The target is a spore coat protein from Bacillota, possibly a single domain of it.

Target sequence: MKNIATKELNYVKDFLSWELLSAKKCYQYAQQETNPQRKQLFMDTVNVHQQNYMSLLNYINQLNNEKNNTNTMNMNQGGQVH

Starting nanobody, numbered sequentially rather than by an antibody scheme: QVQLQESGGGLVQAGGSLRLSCAASGRTSGIINMAWFRQTPGKEREFVAAIRMAEGSTLYADSVKGRLTISRGNAKNTVSLQMNVLKPDDTAVYYCAALTIDSGRVDLYWGQGTQVTVSS

Computed backbone of the complex, before any changes:
């Protein structure tokens, strides 16, 4: 059985890429939008995706450090009982 | 902090269809994605599909594209997996997952799994 931190890291990296693409797409839509309320909605959404991107990036960096097993091992080891 | 309740698993004939459902409860305000994974005995857990809860955009594994469809359910924080043209190779325990971000903290929550068995 593969170490769950390694496998989960790959999936979290895919989610990170998904947030980045979404922020870029929302920014493009905002620049094309002429209705001020819809434009602001797109820009608020860009901000959300950027915040999610930074949170996921920080999480990935924690997983890459030797001490980050706690954040992922609870799932893999049935670790809620530990 | 988040509890996931799966339903809809069971036994189905090859070529048949099945609809799985998963509801999230607890501190659900931080959920950004919900997803389905599956696992057969002796193999690693495999990503199946994910949906972004805010706008409904989806992501699929190549192996299931066109046959399995993830969607948001009628109830808040609920997702479904519509499974069509089922094959014996789709036999697995299917797990619901939720990715949360709350005040910068990221967590990944899992359901208990529901068995799907496709007989030939």
């Amino acid at each position: 059985m593969k170490n769950i931190a390694t496998k989960e890291l790959n999936y979290v990296k895919d989610f990170l890429s998904w947030e980045l693409l979404s922020a870029k797409k929302c920014y493009q839509y905002a620049q094309q939008e002429t209705n001020p309320q819809r434009k602001q909605l797109f820009m608020d959404t860009v901000n959300v995706h950027q915040q999610n991107y930074m949170s996921l990036l920080n999480y990935i960096n924690q997983l890459n450090n030797e001490k980050n097993n706690t954040n992922t091992m609870n799932m893999n080891q049935g670790g809620q009982v530990h | 902090q988040v509890q996931l309740q799966e339903s809809g698993g069971g036994l189905v004939q090859a070529g048949g269809s099945l609809r799985l459902s998963c509801a999230a409860s607890g501190r659900t305000s931080g959920i950004i994605n919900m997803a389905w994974f599956r696992q057969t005995p002796g193999k690693e857990r495999e990503f199946v599909a994910a949906i972004r809860m805010a706008e409904g955009s989806t992501l699929y594994a190549d192996s299931v594209k066109g046959r399995l469809t993830i969607s948001r359910g009628n109830a808040k924080n609920t997702v479904s997996l519509q499974m069509n043209v089922l094959k014996p190779d789709d036999t697995a325990v299917y797990y619901c997952a939720a990715l949360t971000i709350d005040s910068g903290r990221v967590d990944l929550y899992w359901g208990q799994g529901t068995q799907v068995t496709v007989s030939s």

Every structure and outcome here is computed, with effects drawn from comparisons of predicted interfaces rather than from measurements.

The first variant pairs p.Arg52Thr in the nanobody's CDR2 with p.Gly104Gln in CDR3. Arg52 lies against the target's Trp18, hydrogen-bonds to its backbone and to Ser22, and forms a salt bridge with Glu19, while Gly104 only grazes the target's Ser55. If you make both mutations, predicted binding goes down. The variant cannot be placed on the target with confidence. Threonine is probably too short to replace arginine's contacts, though the change at 104 could also contribute.

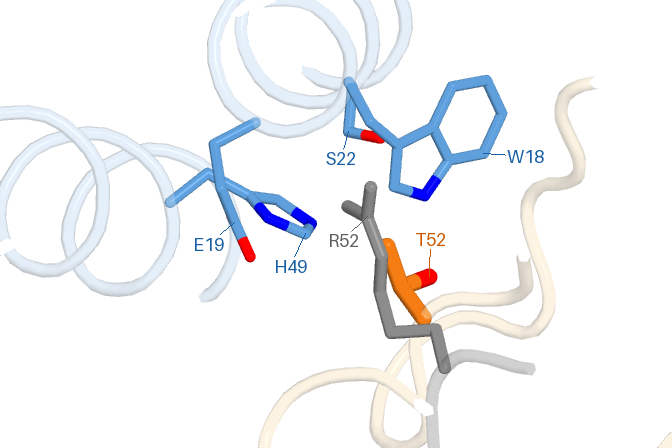
The p.Arg52Thr site, with the old side chain in gray, the new one in orange, and the target's Trp18, Glu19, Ser22 and His49 in blue. Here and below, any dashes link polar atoms that lie close in one sampled model; the text counts only contacts that most of the models share.

Next is p.Ile51Leu, at a CDR2 residue that just brushes the target's Trp18. Introduced into this binder, it is predicted to be a neutral change. Leucine makes the same faint contact, so the branching of this side chain seems to matter little. The starting design remains the parent sequence.

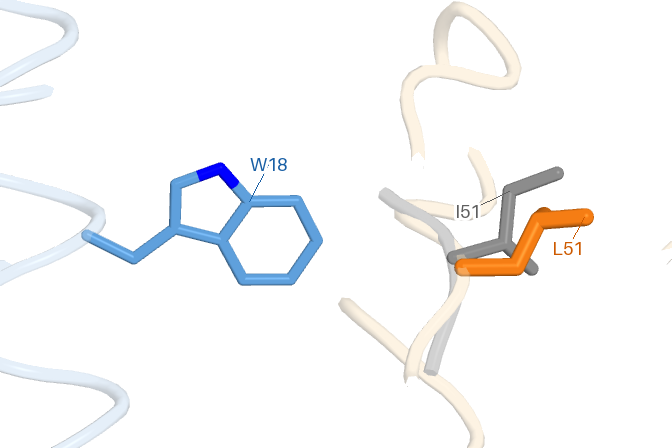
The p.Ile51Leu mutation beside the target's Trp18.

Another variant combines p.Arg52Tyr and p.Gly104Ile, again replacing the arginine that engages the target's Trp18, Glu19 and Ser22 and the glycine near its Ser55. When these are applied, contact with the target should weaken. No reliable binding mode emerges. Tyrosine lacks arginine's charge and flexibility, and isoleucine restricts a loop more than glycine does, but the two effects cannot be separated.

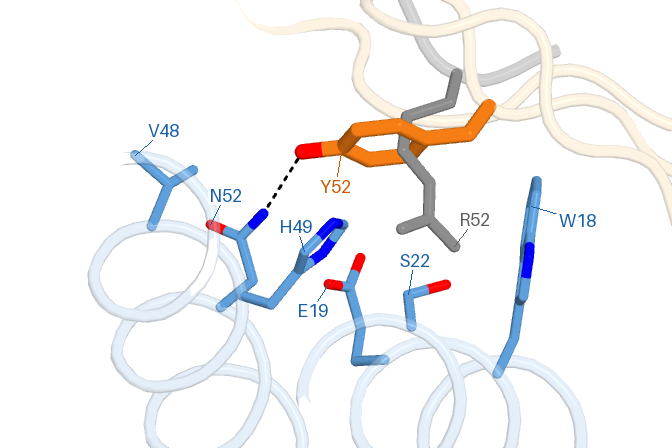
The p.Arg52Tyr site with the target's Trp18, Glu19, Ser22, Val48, His49 and Asn52.

Consider p.Leu108Ile in CDR3, where leucine makes only glancing contact with the target's Glu8. Relative to the parent sequence, predicted affinity is raised. Isoleucine settles against both Glu8 and Tyr11 of the target, suggesting that branching closer to the backbone fits the surface better in this arrangement. The mutation is carried forward.

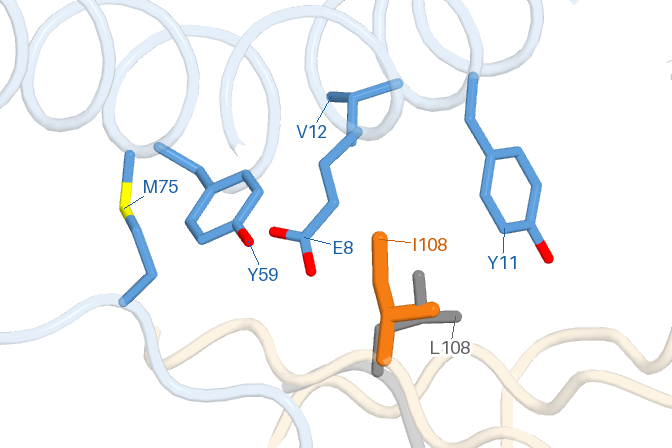
The p.Leu108Ile mutation with the target's Glu8, Tyr11, Val12, Tyr59 and Met75.

In CDR2, p.Leu59Arg replaces a leucine resting on the target's Phe15 and Trp18. If you make this mutation, modelled binding goes up. Arginine keeps the Trp18 contact and adds a hydrogen bond to the backbone of the target's Asp14, plausibly because its long stem can lie along a ring while its tip reaches a polar partner. Elsewhere in the binder, Ala50 leaves Phe15, Ile32 meets it, and Asn33 gains hydrogen bonds to the target's Tyr11. Arg59 joins the parent sequence.

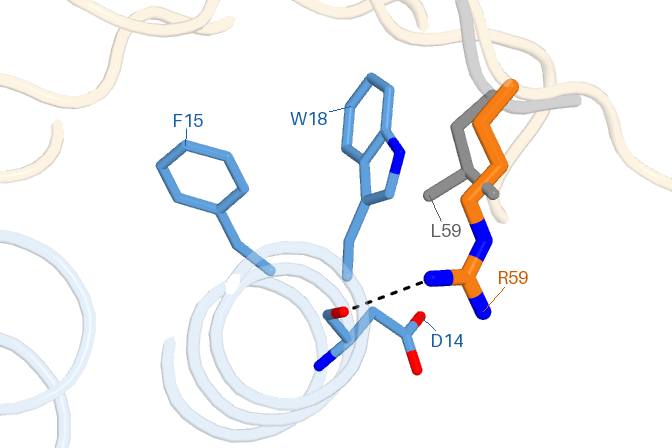
The p.Leu59Arg mutation with the target's Asp14, Phe15 and Trp18.

The CDR1 mutation p.Ile32Thr alters the isoleucine that now leans on the target's Phe15. Introduced into this binder, it is a large setback for predicted binding. Threonine finds no consistent partner, and the binder's Ile108 loses a contact with the target's Val12. A smaller, more polar side chain probably cannot supply the nonpolar surface that isoleucine offers here.

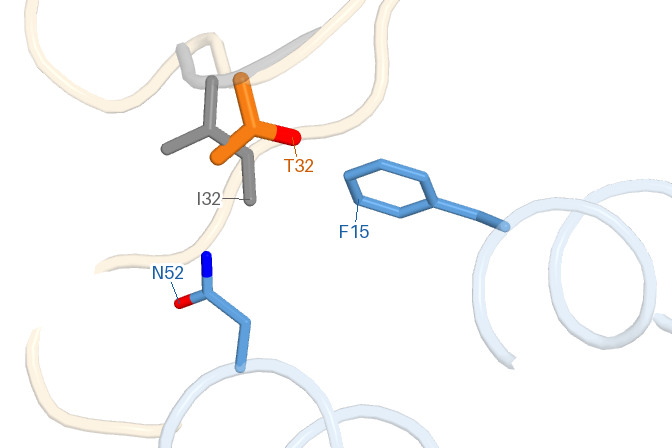
The p.Ile32Thr mutation with the target's Phe15 and Asn52.

With p.Arg52Gln, the CDR2 arginine changes on its own. In the parent sequence it touches the target's Trp18 and His49, bonds to the Trp18 backbone and Ser22, and pairs with Glu19. When the mutation is applied, binding should weaken. Glutamine still meets Trp18 and bonds to Ser22, and the binder's Glu55 picks up a hydrogen bond to His49. However, the salt bridge and the bond to the Trp18 backbone disappear, the binder's Ile32 leaves Phe15, and its Asn33 loosens its hold on Tyr11. In this setting, the losses apparently outweigh the gain.

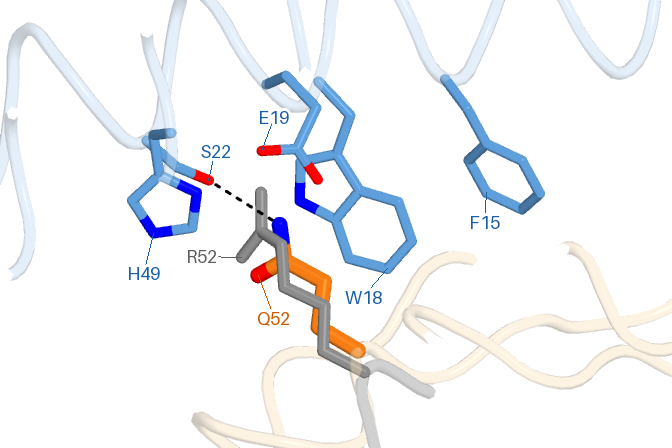
The p.Arg52Gln mutation with the target's Phe15, Trp18, Glu19, Ser22 and His49.

Consider p.Glu55Gly, at a CDR2 position with no lasting target contact in the parent sequence. Computed affinity is neither raised nor lowered to any clear degree. Glycine makes no stable contact either, so there seems to have been little to lose. Glu55 stays.

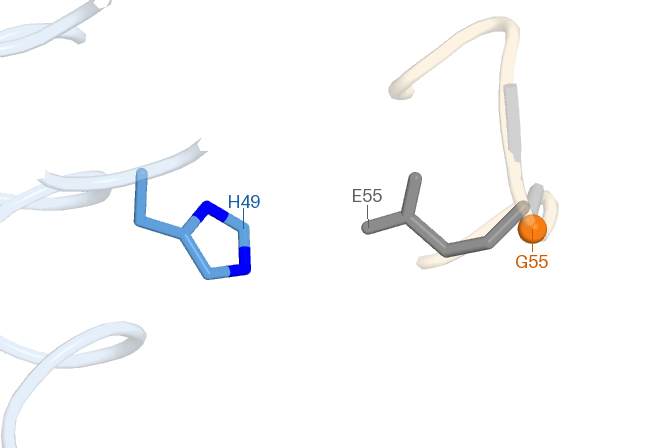
The p.Glu55Gly mutation near the target's His49.

Two CDR3 neighbors change together in p.Ala98Ile and p.Leu99Tyr. Ala98 skims the target's Tyr11, while Leu99 nestles among its Tyr11, Phe15 and Leu56. If you make both mutations, predicted binding goes down sharply. The model finds no convincing way to dock the variant. Enlarging both residues may crowd a snug hydrophobic patch, although neither can be blamed individually.

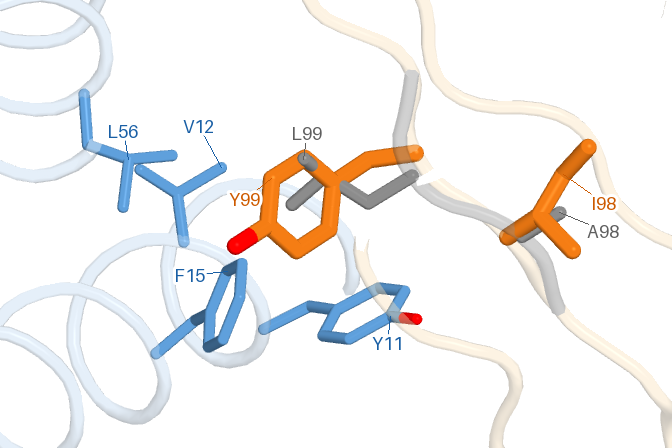
The p.Ala98Ile and p.Leu99Tyr variant laid onto the earlier design's pose, with the target's Tyr11, Val12, Phe15 and Leu56.

A single mutation, p.Ala98Trp, replaces the same alanine at the fringe of the target's Tyr11. Introduced into this binder, it is a predicted setback. Despite its size, tryptophan makes no more than the same marginal contact. The contacts do not explain the drop, though extra bulk may be awkward at the base of CDR3.

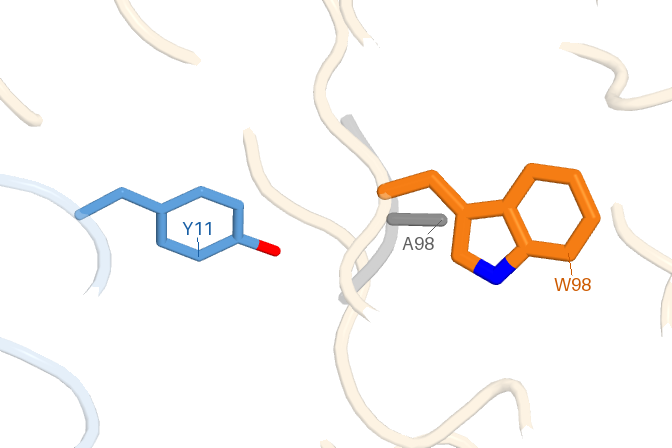
The p.Ala98Trp mutation beside the target's Tyr11.

Now p.Asn33Ile in CDR1 accompanies p.Arg52Gln. Asn33 hydrogen-bonds to the target's Tyr11 and touches both Tyr11 and Phe15, while Arg52 holds its network with Trp18, Glu19, Ser22 and His49. When both mutations are applied, contact with the target should strengthen. The nanobody shifts position, bringing Ile33 against Phe15 and Trp18. Gln52 lies along Trp18 and hydrogen-bonds to both Glu19 and Ser22. The binder's Ala50 also reaches Trp18 and its Glu55 bonds to His49, while its Ile32, Ala35 and Arg45 let go of the target's Phe15, Tyr11 and Lys7, respectively.

Since p.Arg52Gln alone did worse on the same parent sequence, p.Asn33Ile makes the difference, probably by giving two aromatic rings a hydrophobic partner. Whether it would help without glutamine at 52 is untested. Both mutations are carried forward.

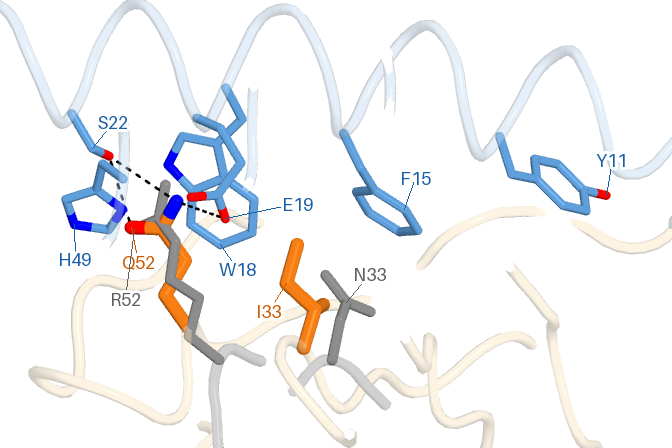
The p.Asn33Ile and p.Arg52Gln mutations with the target's Tyr11, Phe15, Trp18, Glu19, Ser22 and His49.

Consider p.Ile33Val together with p.Leu99Asp. The binder's Ile33 covers the target's Phe15 and Trp18, and its Leu99 sits against Phe15 and Leu56. Relative to the parent sequence, predicted affinity is greatly lowered. No trustworthy complex results. Burying aspartate's charge among nonpolar residues is a likely cost, but valine also trims the surface offered to the rings, and their shares are unknown.

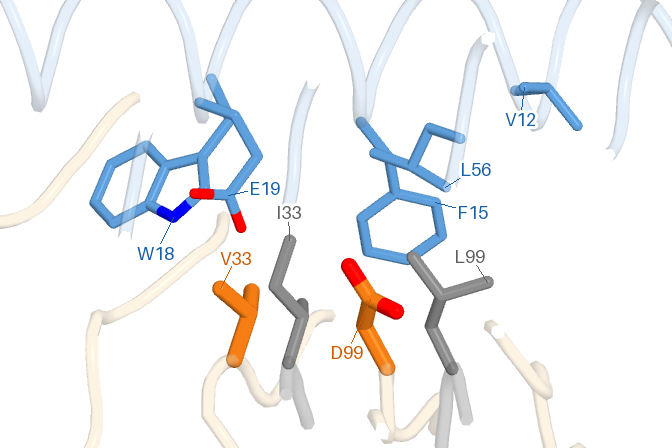
The p.Ile33Val and p.Leu99Asp mutations with the target's Val12, Phe15, Trp18, Glu19 and Leu56.

In CDR2, p.Gln52Phe replaces the glutamine that flanks the target's Trp18 and bonds to Glu19 and Ser22. If you make this mutation, computed binding goes down steeply. The variant's placement becomes uncertain. Phenylalanine's side chain can form neither hydrogen bond, and its rigid ring may fit poorly. The earlier threonine and tyrosine variants are consistent with a preference for a long, flexible, polar residue here.

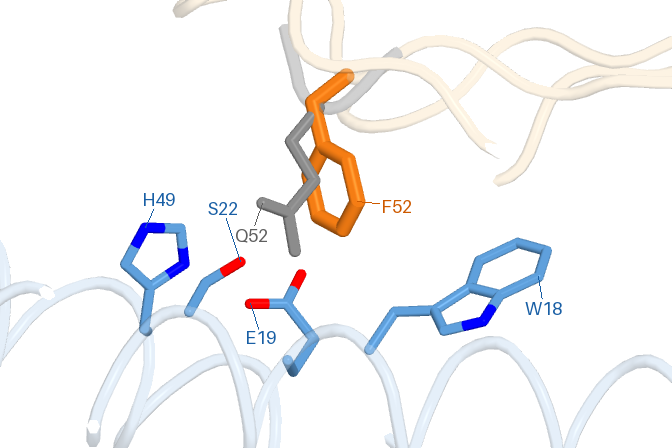
The p.Gln52Phe mutation with the target's Trp18, Glu19, Ser22 and His49.

The mutation p.Ile108Leu restores the starting residue at a CDR3 position where isoleucine now contacts the target's Glu8 and Val12. Introduced into this binder, it is a predicted improvement. Leucine only brushes the target's Tyr11, so the contacts do not account for the gain. The nanobody has shifted since isoleucine was adopted, and the preferred shape may depend on how it sits. Leu108 returns to the parent sequence.

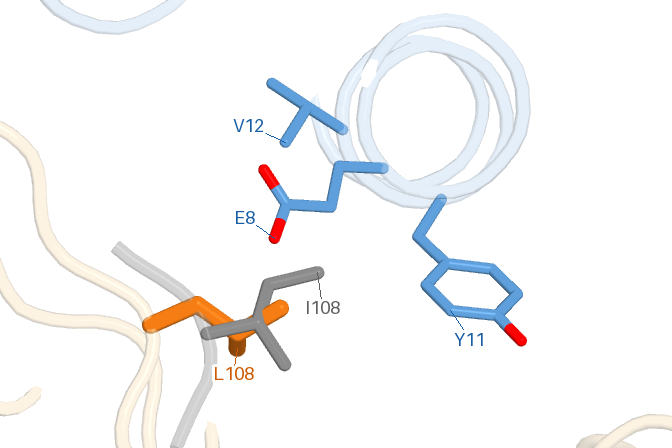
The p.Ile108Leu mutation with the target's Glu8, Tyr11 and Val12.

Another pair is p.Ile32Thr in CDR1 and p.Ser57Tyr in CDR2. Ile32 now rests against the target's Asn52, and Ser57 lightly touches its Trp18. When these are applied, binding should weaken. Thr32 only grazes the target's Glu19 and Asn52, while Tyr57 reaches its Ser22. The binder's Val106 takes over from Ile101 in touching the target's Ser55, and Gln52 loses its hydrogen bond to Glu19. Either the looser fit at 32 or the new bulk at 57 could be responsible.

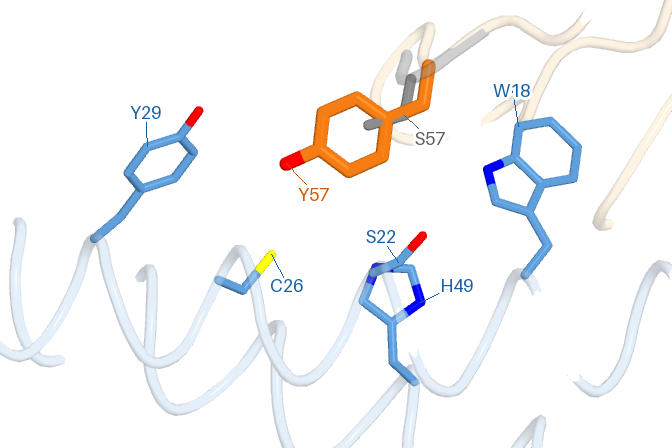
The p.Ser57Tyr site in the double variant, with the target's Trp18, Ser22, Cys26, Tyr29 and His49.

Consider p.Ser57Tyr by itself, replacing only the small serine at the edge of the target's Trp18. Relative to the parent sequence, predicted affinity is lowered. Again Tyr57 meets the target's Ser22, the binder's Val106 gains Ser55, and its Gln52 loses the bond to Glu19. Tyrosine alone is thus enough to disturb that bond, perhaps by intruding where glutamine engages the helix.

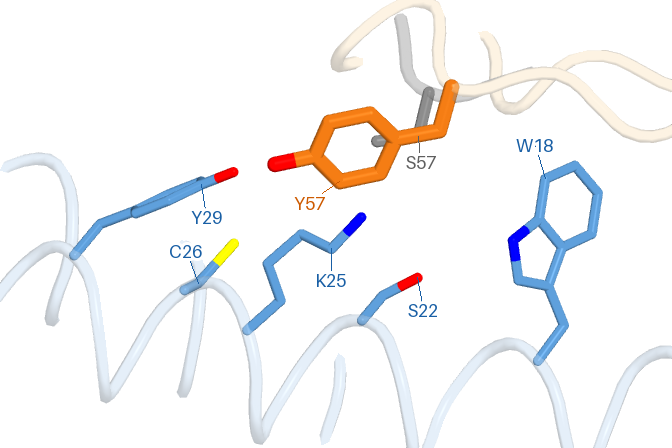
The p.Ser57Tyr mutation with the target's Trp18, Ser22, Lys25, Cys26 and Tyr29.

In CDR1, p.Ile32Met exchanges the isoleucine lying against the target's Asn52 for a longer, unbranched side chain. If you make this mutation, predicted binding goes down by a wide margin. Methionine keeps Asn52 and reaches the target's Leu56, and the binder's Ala50 gains Phe15, so the contacts offer no explanation. Taken with the threonine variants, this suggests that the position needs isoleucine's shape as well as its hydrophobicity.

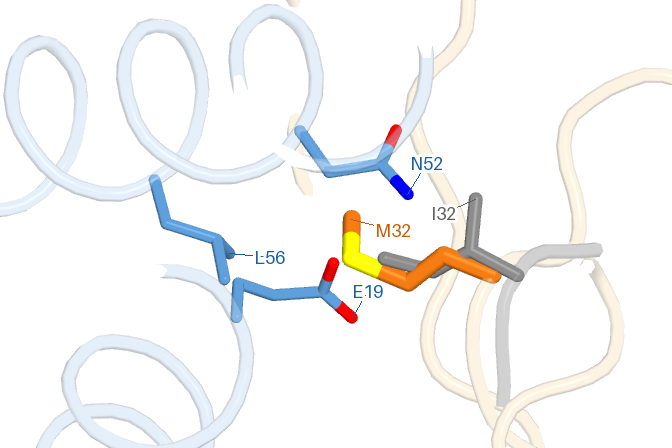
The p.Ile32Met mutation with the target's Glu19, Asn52 and Leu56.

The best design overall carries p.Asn33Ile, p.Arg52Gln and p.Leu59Arg, with leucine back at 108. It is predicted to bind far better than the starting nanobody, and its interface is modelled with confidence.

Final sequence: QVQLQESGGGLVQAGGSLRLSCAASGRTSGIIIMAWFRQTPGKEREFVAAIQMAEGSTRYADSVKGRLTISRGNAKNTVSLQMNVLKPDDTAVYYCAALTIDSGRVDLYWGQGTQVTVSS

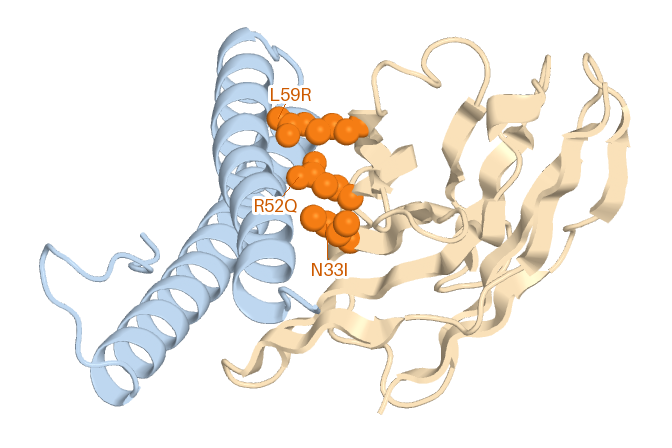
The whole final complex, with the target in pale blue, the binder in pale orange, and side chains that differ from the start as orange spheres.

Against this helical target, the predictions favor covering the aromatic residues Tyr11, Phe15 and Trp18. The binder's Ile33 spans Phe15 and Trp18, Leu99 bridges Phe15 and Leu56, and Ala50 and the long Arg59 add to the cover over Trp18. Framework residues Phe37, Arg45 and Trp110 attend to Tyr11. Branched hydrophobic side chains at binder positions 32, 101 and 106 meet the stretch from the target's Asn52 to Tyr59, with isoleucine preferred among those tried at 32.

At the polar edge, the predictions favor a flexible hydrogen-bonding residue at binder position 52 to reach the target's Glu19 and Ser22, with Glu55 nearby bonding to His49. Glutamine at 52 comes out ahead only alongside Ile33, and the choice between leucine and isoleucine at 108 also depends on the rest of the design. The predictions disfavor aromatic rings at binder positions 52, 57 and 98, threonine or methionine at 32, and, on the weaker evidence of paired mutations, charge or extra bulk at 99.